Researcher: The target is the Plasmid stabilization system protein from Rhizobium, and the binder is a nanobody. Residues are numbered sequentially along each chain.

Target sequence: MDIVFAPAAAQDIEEIGDYIYAENPPAAIRFIMGLRSRCSRIADAPNGGAPRFSLWPGLRSVGFRPYIIFYTVHDDSVRIERVLHGARDIEAILGDD

Starting nanobody: QVQLVESGGGLVQAGGSLRLSCAASGRTDNIYLIGWFRQAPGKERDIVAAIFRKYGSTYYADSVKGRFTISRDNAKNTVYLQMNSLKPEDTAVYYCNAFLRDSETGEYIDSWGQGTQVTVSS

This is the structural model for those sequences.
């Protein structure tokens, strides 16, 4: 089962990576590699993430502290929809627009 | 699309060296990172080394630091993994991986090679 990162998730990853890189370049690299590894494990049990159906149809989430990975499951792929810091107002980001 | 072709695997005695190559073809200008993963039998696929295009930096797993060197030949669109002081625990299938942004859709996509077997005998 393939992993695809939606454009918004791709932008999330780049922004977080750039933020960390400004202060700690090795940590930014570990973040990106760790995130990809965590996403790979979603494909092993795609329905294991917490349902977030009130935000988006079919949306699920898993933790990658301090971030939350939001994803949807499709026939041949897991699509990573967003990667957001857990302190952010998730409902305002995903639920209103 | 990006296509990745690995070469250079084989059987080597402990303490020996091998050099893996990964030739990248297609739309390589959108690669965010390229590198090497490995998978031993019964284990998860683990990062070995990577080059990040945006940051111009390299990453090495702790288990290979000082022994392995990743490098890039821009003219050939080829990434190399020089593996020195090999140990039996380095035995695995080694995969080239590119993490790239599709310029038309804006999605990030993993592209994987077919893998090359490295076996280190004691």
């Amino acid at each position: 089962m393939d992993i695809v990162f939606a454009p918004a998730a791709a932008q999330d990853i780049e922004e977080i990576g750039d933020y960390i890189y400004a202060e700690n370049p090795p940590a930014a690299i570990r973040f990106i590699m760790g995130l990809r590894s965590r996403c790979s494990r979603i494909a092993d049990a795609p329905n294991g993430g917490a349902p977030r159906f009130s935000l988006w149809p079919g949306l699920r989430s898993v933790g990658f502290r301090p971030y939350i990975i939001f994803y949807t499951v499709h026939d041949d792929s897991v699509r990573i929809e967003r990667v957001l810091h857990g302190a952010r107002d998730i409902e305002a980001i995903l639920g209103d627009d | 699309q990006v296509q990745l072709v690995e070469s250079g695997g084989g059987l080597v005695q402990a303490g020996g060296s091998l050099r893996l190559s990964c030739a990248a073809s297609g739309r390589t200008d959108n690669i965010y990172l390229i590198g090497w993963f490995r998978q031993a039998p019964g284990k998860e696929r683990d990062i070995v080394a990577a080059i990040f295009r945006k940051y111009g930096s390299t990453y090495y797993a702790d288990s290979v630091k000082g022994r392995f060197t990743i490098s890039r030949d821009n003219a050939k669109n080829t990434v190399y993994l020089q593996m020195n002081s090999l140990k039996p625990e380095d035995t695995a299938v080694y995969y080239c991986n590119a993490f790239l942004r599709d310029s038309e859709t804006g999605e990030y996509i993993d592209s994987w090679g077919q893998g090359t077997q490295v076996t280190v005998s004691s």

Modeller: Every structure and every outcome discussed here comes from computation; none has been measured.

Researcher: The first design is F99L + G106Y + Y108F, all in the nanobody's third binding loop, CDR3. Phe99 rests against the target's Phe5 and Arg36, and Gly106 grazes Pro7 and Ala10. Tyr108 packs against Phe5, Ala10 and Glu14, shares a backbone-to-backbone hydrogen bond with Phe5, and hydrogen-bonds to Glu14. What happens?

Modeller: Predicted affinity decreases, so the starting nanobody remains the best design so far. Leu99 only brushes Ile32, and Tyr106 gains nothing over glycine. Phe108 still packs well and adds Ile13, but both hydrogen bonds are gone. A likely reason is the loss of the polar hydroxyl at 108, though the three replacements can't be separated.

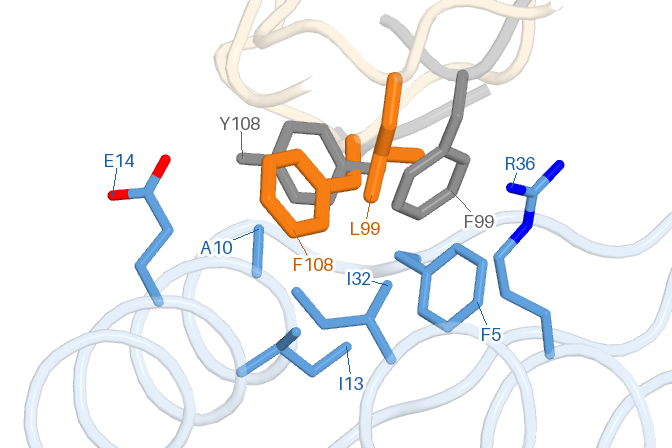
Close-up of F99L and Y108F, with the old side chains gray, the new ones orange, and the target's Phe5, Ala10, Ile13, Glu14, Ile32 and Arg36 blue. Each close-up shows one of several predicted models, with close polar atoms joined by dashes; only those that persist from model to model count as bonds in the text.

Researcher: Next is S57D + T58I + F99M. Ser57 and Thr58, in the second loop, CDR2, both lie lightly by the target's Ile29, and Ser57 also skims Tyr21. Phe99 is again the residue on Phe5 and Arg36.

Modeller: This is a poorer predicted binder, and nothing is carried forward. Met99 keeps both of its predecessor's neighbours, Asp57 now packs on Ile29, and Ile58 touches nothing steadily. Elsewhere, the nanobody's Lys54 gains a salt bridge with Glu14, while its Phe37 loses Met33. One plausible cost is a charged Asp57 against greasy Ile29, but the contacts don't settle which replacement hurts.

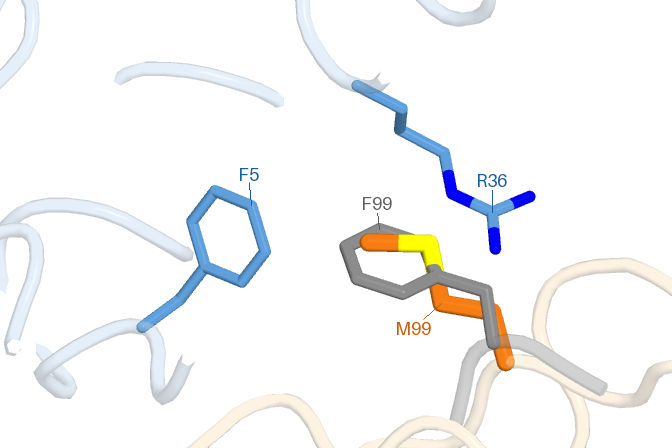
Close-up of F99M beside the target's Phe5 and Arg36.

Researcher: What about F99W + S103T? Both are in CDR3. Phe99 has the contacts already described, and Ser103 has no steady contact with the target.

Modeller: The pair is predicted to bind more tightly. Both replacements are carried forward, giving a new best design so far. Trp99 keeps Phe5 and Arg36 and reaches Ile13 as well, while Thr103 still touches nothing steadily. The larger aromatic surface of tryptophan probably helps, although the pair was not split.

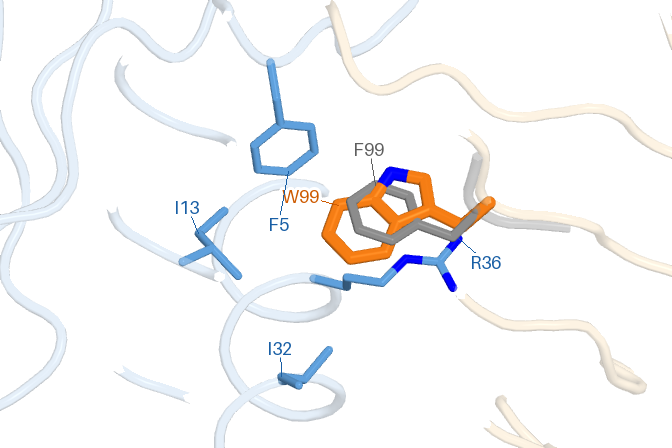
Close-up of F99W with the target's Phe5, Ile13, Ile32 and Arg36.

Researcher: Now L33R + S57F. Leu33, in the first loop, CDR1, packs on the target's Arg36. In the current best design, Ser57 hydrogen-bonds to Tyr21 and packs on Ile29.

Modeller: Predicted affinity is much lower, and the best design so far stands. The model can't place either new side chain reliably, so there are no new contacts to interpret. Arg33 would put a positive charge where leucine sat beside the target's own Arg36, and that repulsion is a reasonable suspect. Phe57 may contribute too.

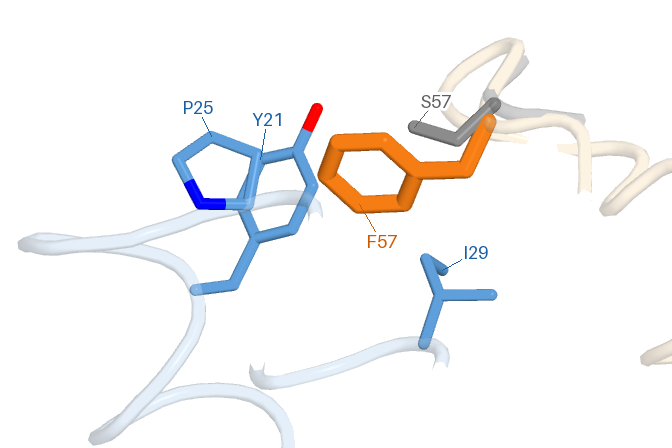
Close-up of S57F, laid onto the earlier design's pose, near the target's Tyr21, Pro25 and Ile29.

Researcher: Y32G + Y108F returns to position 108 with a different partner. Tyr32, in CDR1, packs on the target's Ile32. Tyr108 has its usual packing and its two hydrogen bonds.

Modeller: Together they are expected to hurt badly, and neither is kept. Gly32 has no steady contact. Phe108 retains the packing and the backbone bond to Phe5 but not the hydrogen bond to Glu14. Tyr55 gains a backbone hydrogen bond to Tyr21, while Leu33 leaves Arg36. Losing a whole aromatic side chain at 32 is a likely cost, with the missing hydroxyl at 108 possibly adding to it.

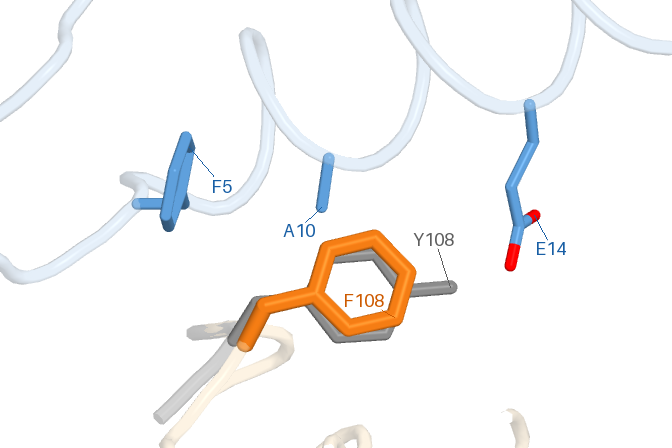
Close-up of Y108F with the target's Phe5, Ala10 and Glu14.

Researcher: Consider S57G + T105P + Y108R. Ser57 bonds to Tyr21 and packs on Ile29, Thr105 in CDR3 skims Pro7, and Tyr108 is as before.

Modeller: It is a poorer predicted binder, so the best design so far is unchanged. The nanobody shifts on the target. Arg108 merely grazes Asp2 and Ile3, Pro105 has no steady contact, and Gly57 keeps a hydrogen bond to Tyr21 through its backbone. Tyr32 picks up Gly17 and hydrogen bonds to Asp18, but Leu33 loses Arg36 and Phe52 loses Ile32 and Met33. The long, charged arginine probably doesn't fit tyrosine's place.

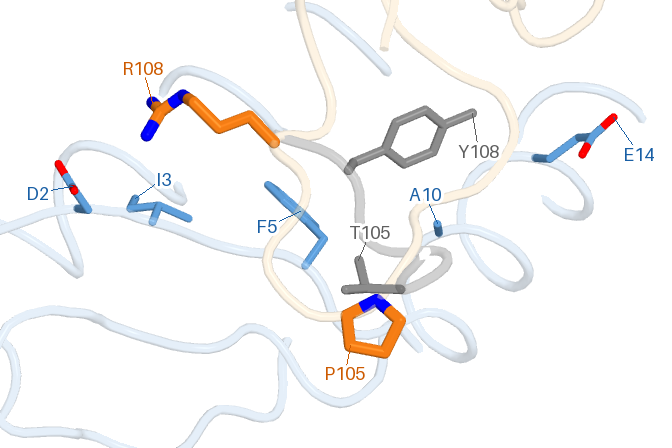
Close-up of T105P and Y108R with the target's Asp2, Ile3, Phe5, Ala10 and Glu14.

Researcher: Y59Q + W99Y changes one aromatic in each of two loops. Tyr59, in CDR2, packs on Ile29 and Met33. Trp99 covers Phe5, Ile13 and Arg36.

Modeller: Predicted affinity drops sharply, and both replacements are left out. Gln59 holds Ile29 but not Met33, and Tyr99 holds Phe5 and Arg36 but not Ile13. Leu33 also loses Arg36, and Phe52 loses Met33. The shared theme is less apolar, aromatic surface, which is the likeliest reason.

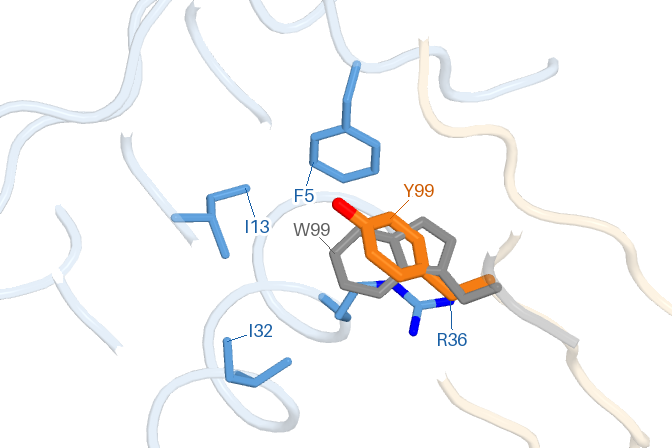
Close-up of W99Y with the target's Phe5, Ile13, Ile32 and Arg36.

Researcher: Then Y32H + L33D + Y55W. Tyr32 packs on Ile32 and Leu33 on Arg36. Tyr55, in CDR2, packs on Tyr21 and hydrogen-bonds to both the backbone and the side chain of Asp18.

Modeller: This design is predicted to bind more weakly, and the best stays put. Asp33 does form a salt bridge with Arg36, and Trp55 packs on Gly17, Tyr21 and Ile29. But His32 has no steady contact and the Asp18 hydrogen bonds disappear. Elsewhere, Lys54 now packs on Glu14, while Phe52 loses Ile32, Asn97 its bond to Arg36, and Arg101 its salt bridge with Glu14. Tryptophan's extra bulk seems not to repay the loss of tyrosine's hydroxyl.

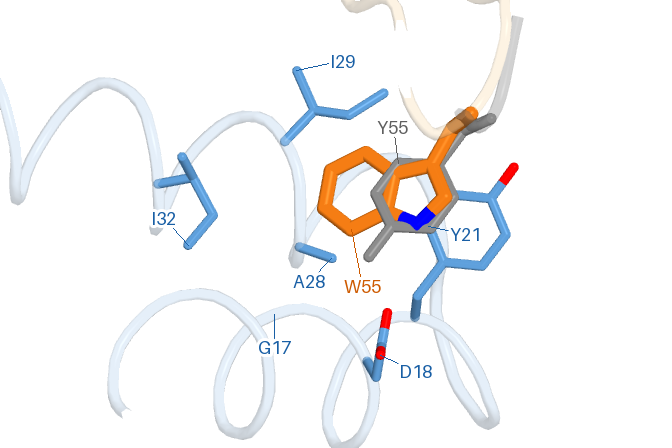
Close-up of Y55W with the target's Gly17, Asp18, Tyr21, Ala28, Ile29 and Ile32.

Researcher: How does L33G + Y108D do? Leu33 is the residue on Arg36, and Tyr108 the one on Phe5, Ala10 and Glu14.

Modeller: Far worse, by prediction; neither is carried forward. Neither new residue has a dependable position in the model. Asp108 would bring a negative charge towards the target's negative Glu14, so repulsion is a fair inference, with the loss of leucine's side chain unresolved beside it.

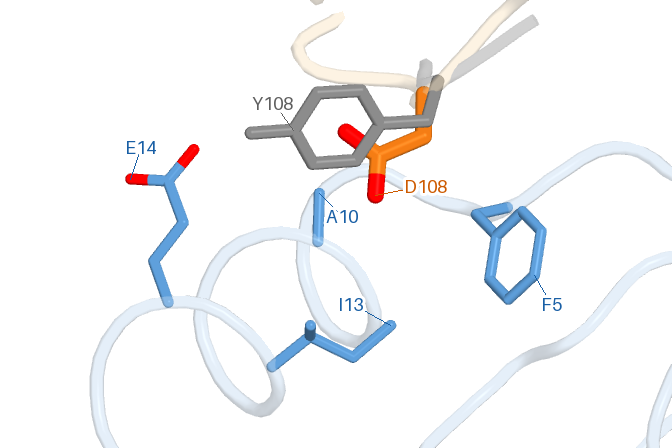
Close-up of Y108D, laid onto the earlier design's pose, with the target's Phe5, Ala10, Ile13 and Glu14.

Researcher: K54Y + N97D + R101Y alters three polar contacts. Lys54, in CDR2, makes a salt bridge with Asp18. In CDR3, Asn97 hydrogen-bonds to Arg36, and Arg101 makes a salt bridge with Glu14.

Modeller: Predicted affinity is far lower, and the best design so far keeps all three original residues. The model offers no reliable placement for the new ones. Two positive side chains facing acidic target residues are gone at once, which probably matters most. Asp97 has the right charge for Arg36, but the group as a whole still fails to improve on the best.

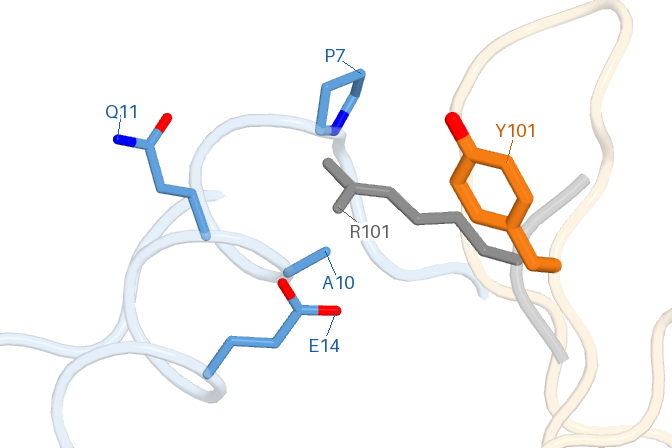
Close-up of R101Y with the target's Pro7, Ala10, Gln11 and Glu14.

Researcher: T105S + Y108S is smaller in scope. Thr105 skims Pro7, and Tyr108 carries the contacts we have been following.

Modeller: It is still a much poorer predicted binder, and it is set aside. Ser105 skims Pro7 just as threonine did. Ser108 keeps the backbone bond to Phe5 and some packing there, but loses Ala10 and Glu14. Around it, Tyr32 gains a hydrogen bond to Asp18, Ile47 trades Met33 for Ile29, Phe52 trades Met33 for Tyr21, and Leu33 leaves Arg36. Serine is probably too small to fill tyrosine's place.

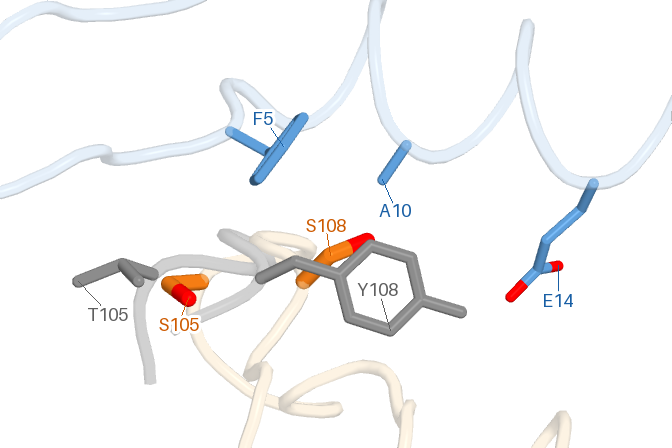
Close-up of T105S and Y108S with the target's Phe5, Ala10 and Glu14.

Researcher: Y32G + R101Y + Y108P touches three residues we have met: Tyr32 on Ile32, Arg101 bridged to Glu14, and Tyr108 on Phe5, Ala10 and Glu14.

Modeller: Together they are expected to hurt severely, and none is retained. No trustworthy position emerges for any of the three. The design removes two aromatic rings and a positive charge, so a broad loss of contact is the simplest inference; no single replacement can be blamed.

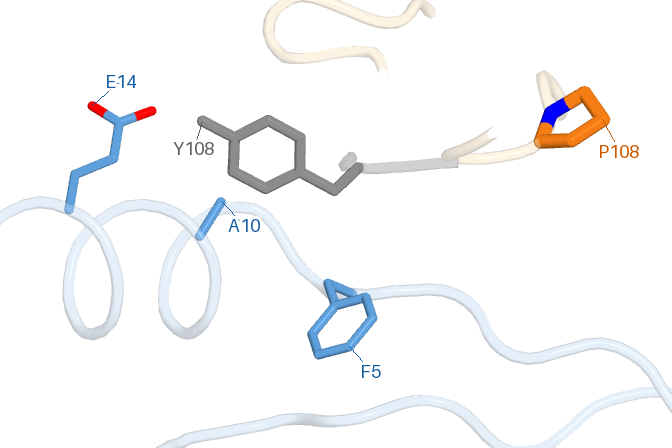
Close-up of Y108P, laid onto the earlier design's pose, with the target's Phe5, Ala10 and Glu14.

Researcher: And K54R + N97L + T105G? Lys54 bridges to Asp18, Asn97 hydrogen-bonds to Arg36, and Thr105 skims Pro7.

Modeller: Predicted affinity increases. All three are carried forward alongside Trp99 and Thr103, making a new best design so far. Arg54 forms salt bridges with both Glu14 and Asp18 and packs on Glu14. Leu97 only skims Arg36, giving up the hydrogen bond, and Gly105 still skims Pro7. Tyr55 settles in more fully, packing on Gly17 and Asp18 and adding a backbone hydrogen bond to Tyr21, though Leu33 no longer packs on Arg36. Arginine's reach to two acidic residues is the likely benefit, but the three were not tested apart.

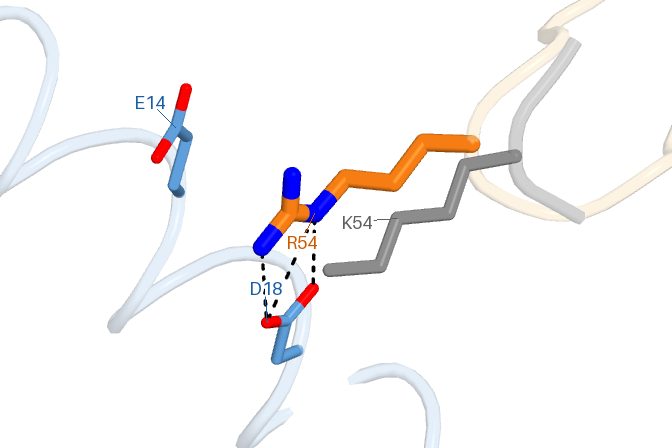
Close-up of K54R with the target's Glu14 and Asp18.

Researcher: From that design, Y32R + G106K adds two positive charges. Tyr32 now packs on Glu14 and Ile32, and Gly106 grazes Pro7 and Ala10.

Modeller: The result is a far poorer predicted binder, and the best design so far holds. Neither side chain is placed with confidence. Arg32 might be expected to suit Glu14, but it replaces an aromatic ring that also covers Ile32, and that exchange may be unfavourable. Lys106 could be at fault as well.

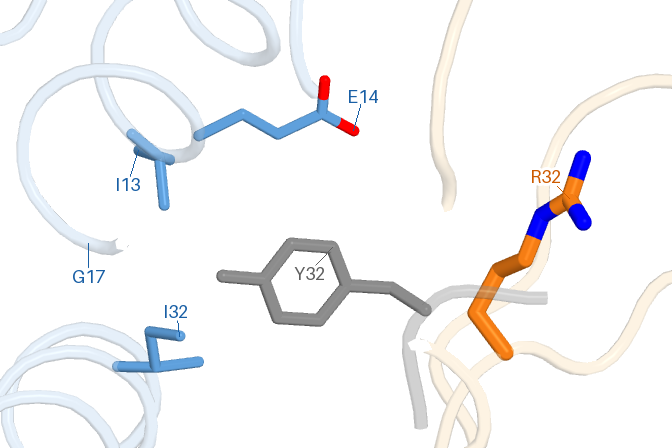
Close-up of Y32R with the target's Ile13, Glu14, Gly17 and Ile32.

Researcher: Y55K + Y108D changes two tyrosines. Tyr55 packs on Gly17, Asp18 and Tyr21, its side chain hydrogen-bonds to Asp18 and to the backbone of Gly17 and Asp18, and its own backbone bonds to Tyr21. Tyr108 is unchanged from before.

Modeller: Predicted affinity falls steeply, and both tyrosines stay. The model has no clear position for either replacement. Lysine has a charge that could suit Asp18, but it lacks tyrosine's ring, while Asp108 again sets negative against Glu14. Either could account for the drop.

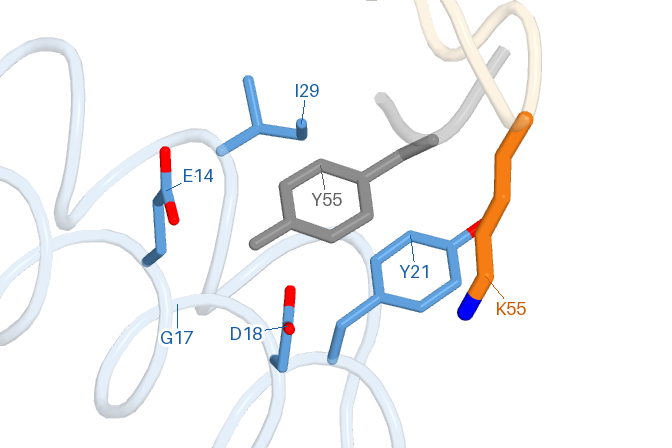
Close-up of Y55K, laid onto the earlier design's pose, with the target's Glu14, Gly17, Asp18, Tyr21 and Ile29.

Researcher: R54Y + Y55H + I109L comes next. Arg54 holds Glu14 and Asp18, Tyr55 has the network just described, and Ile109 in CDR3 packs on Val4.

Modeller: It is predicted to bind much more weakly, so nothing changes in the best design so far. None of the three new side chains has a believable pose. Losing the positive charge at 54 is the clearest chemical cost. Isoleucine to leucine is a mild change by comparison, but its share is unknown.

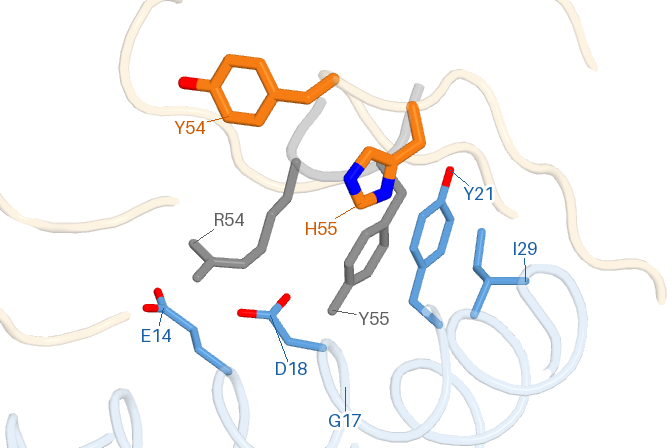
Close-up of R54Y and Y55H with the target's Glu14, Gly17, Asp18, Tyr21 and Ile29.

Researcher: What of T28I + Y32R + L33Y, all in CDR1? Thr28 has no steady contact, Tyr32 packs on Glu14 and Ile32, and Leu33 now just brushes Ile32, Met33 and Arg36.

Modeller: Predicted affinity is much lower, and the three are dropped, even though several contacts look good. Arg32 forms a salt bridge with Glu14, and Tyr33 packs on Ile32 and Met33. Tyr59 gains Arg30 and Trp99 gains Ile32; Ile109 loses Val4. Ile28 still touches nothing steadily. These contacts don't explain so large a drop.

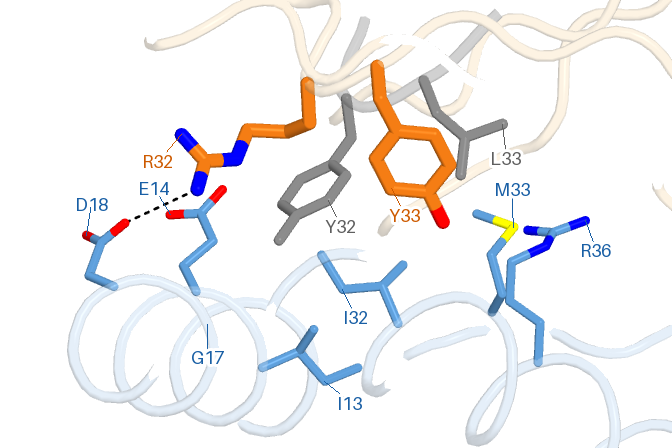
Close-up of Y32R and L33Y with the target's Ile13, Glu14, Gly17, Asp18, Ile32, Met33 and Arg36.

Researcher: Y55V + Y59N removes two rings from CDR2: Tyr55 with its Gly17, Asp18 and Tyr21 contacts, and Tyr59 on Ile29 and Met33.

Modeller: The pair is expected to hurt a great deal, and both tyrosines are kept. Neither Val55 nor Asn59 can be positioned reliably. Valine can't form side-chain hydrogen bonds, and asparagine offers little apolar surface, so both probably give up what tyrosine supplied.

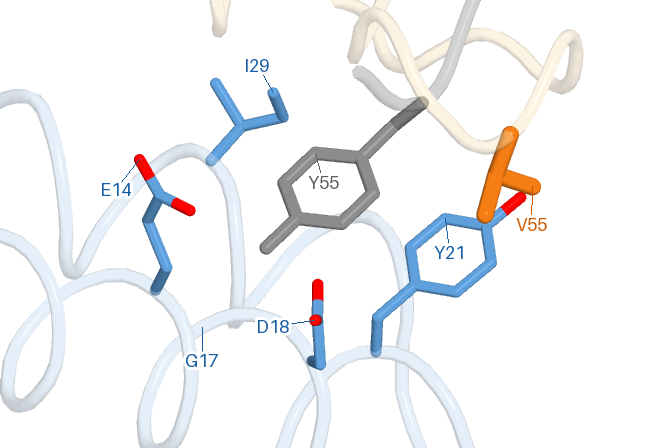
Close-up of Y55V with the target's Glu14, Gly17, Asp18, Tyr21 and Ile29.

Researcher: Y32R + L33Y + F52D repeats two CDR1 replacements with a new partner. Tyr32 and Leu33 are as last described, and Phe52 in CDR2 packs on Ile29, Ile32 and Met33.

Modeller: This too is a poorer predicted binder, and the best design so far survives. Arg32 merely skims Glu14 and Asp18, Tyr33 packs on Ile32 and Met33, and Asp52 barely reaches Ile29. Ala50 gains Met33, Tyr59 gains Arg30 and Leu97 gains Arg36, but Arg54 stops packing on Glu14, and Tyr55 loses Gly17. Putting a charged aspartate where phenylalanine met three apolar residues is the likeliest cost.

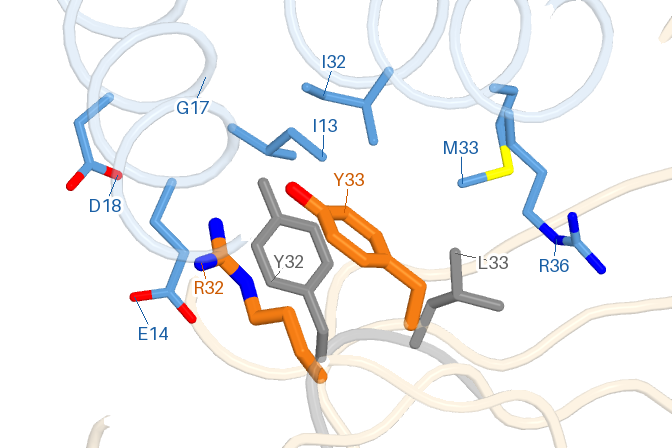
Close-up of Y32R and L33Y with the target's Ile13, Glu14, Gly17, Asp18, Ile32, Met33 and Arg36.

Researcher: Which design finishes as the best overall?

Modeller: The one carrying K54R + N97L + F99W + S103T + T105G. Its predicted affinity is far higher than that of the starting nanobody.

Final nanobody: QVQLVESGGGLVQAGGSLRLSCAASGRTDNIYLIGWFRQAPGKERDIVAAIFRRYGSTYYADSVKGRFTISRDNAKNTVYLQMNSLKPEDTAVYYCLAWLRDTEGGEYIDSWGQGTQVTVSS

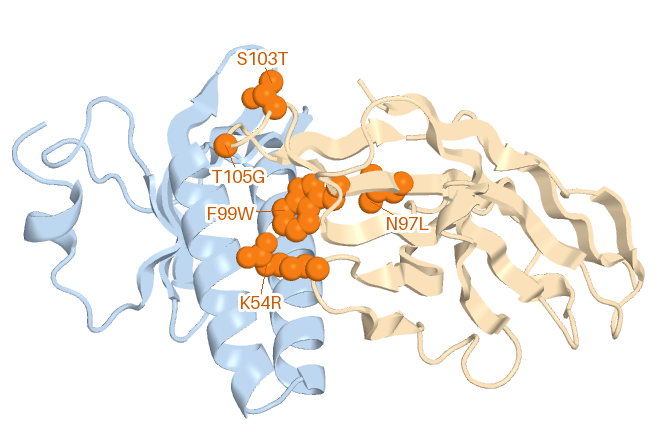
The whole final complex, target pale blue and binder pale orange, with the side chains that differ from the start shown as orange spheres.

Researcher: What, then, does this target want from a binder?

Modeller: The predictions favor aromatic side chains over its apolar patches and positive ones facing its acidic residues. At 99, tryptophan suits Phe5, Ile13 and Arg36; designs with leucine, methionine or tyrosine there all do worse. At 108, tyrosine combines packing with a hydrogen bond to Glu14. Phenylalanine, serine, arginine, aspartate and proline all appear in losing designs, always with partners, so how much each costs alone is unknown.

Researcher: And the other two loops?

Modeller: Tyr55 is worth keeping for its contacts with Gly17, Asp18 and Tyr21, since no design that replaces it improves. Tyr59 and Phe52 appear to serve best as apolar cover for Ile29 and Met33. At 54, arginine looks best, facing Glu14 and Asp18, and Arg101 also bridges to Glu14. Tyr32 seems better left aromatic: glycine, histidine and arginine all accompany losses, even where arginine finds Glu14. Leu33 touches the target only lightly in the final design, yet no replacement tried there comes out ahead.

Researcher: Where is there freedom, and what should be avoided?

Modeller: Positions 97, 103 and 105 tolerate change within the winning combinations, though their own effects are unproven. Glu107 and Asp110, which form salt bridges with Arg79 and Arg36, were never varied, so keeping them is only sensible caution. The predictions advise against negative charge near Glu14, charged residues on the Ile29, Ile32 and Met33 patch, and small residues in place of the large aromatics. They also warn that one attractive new contact, such as a salt bridge from position 32 or 33, doesn't guarantee a better binder.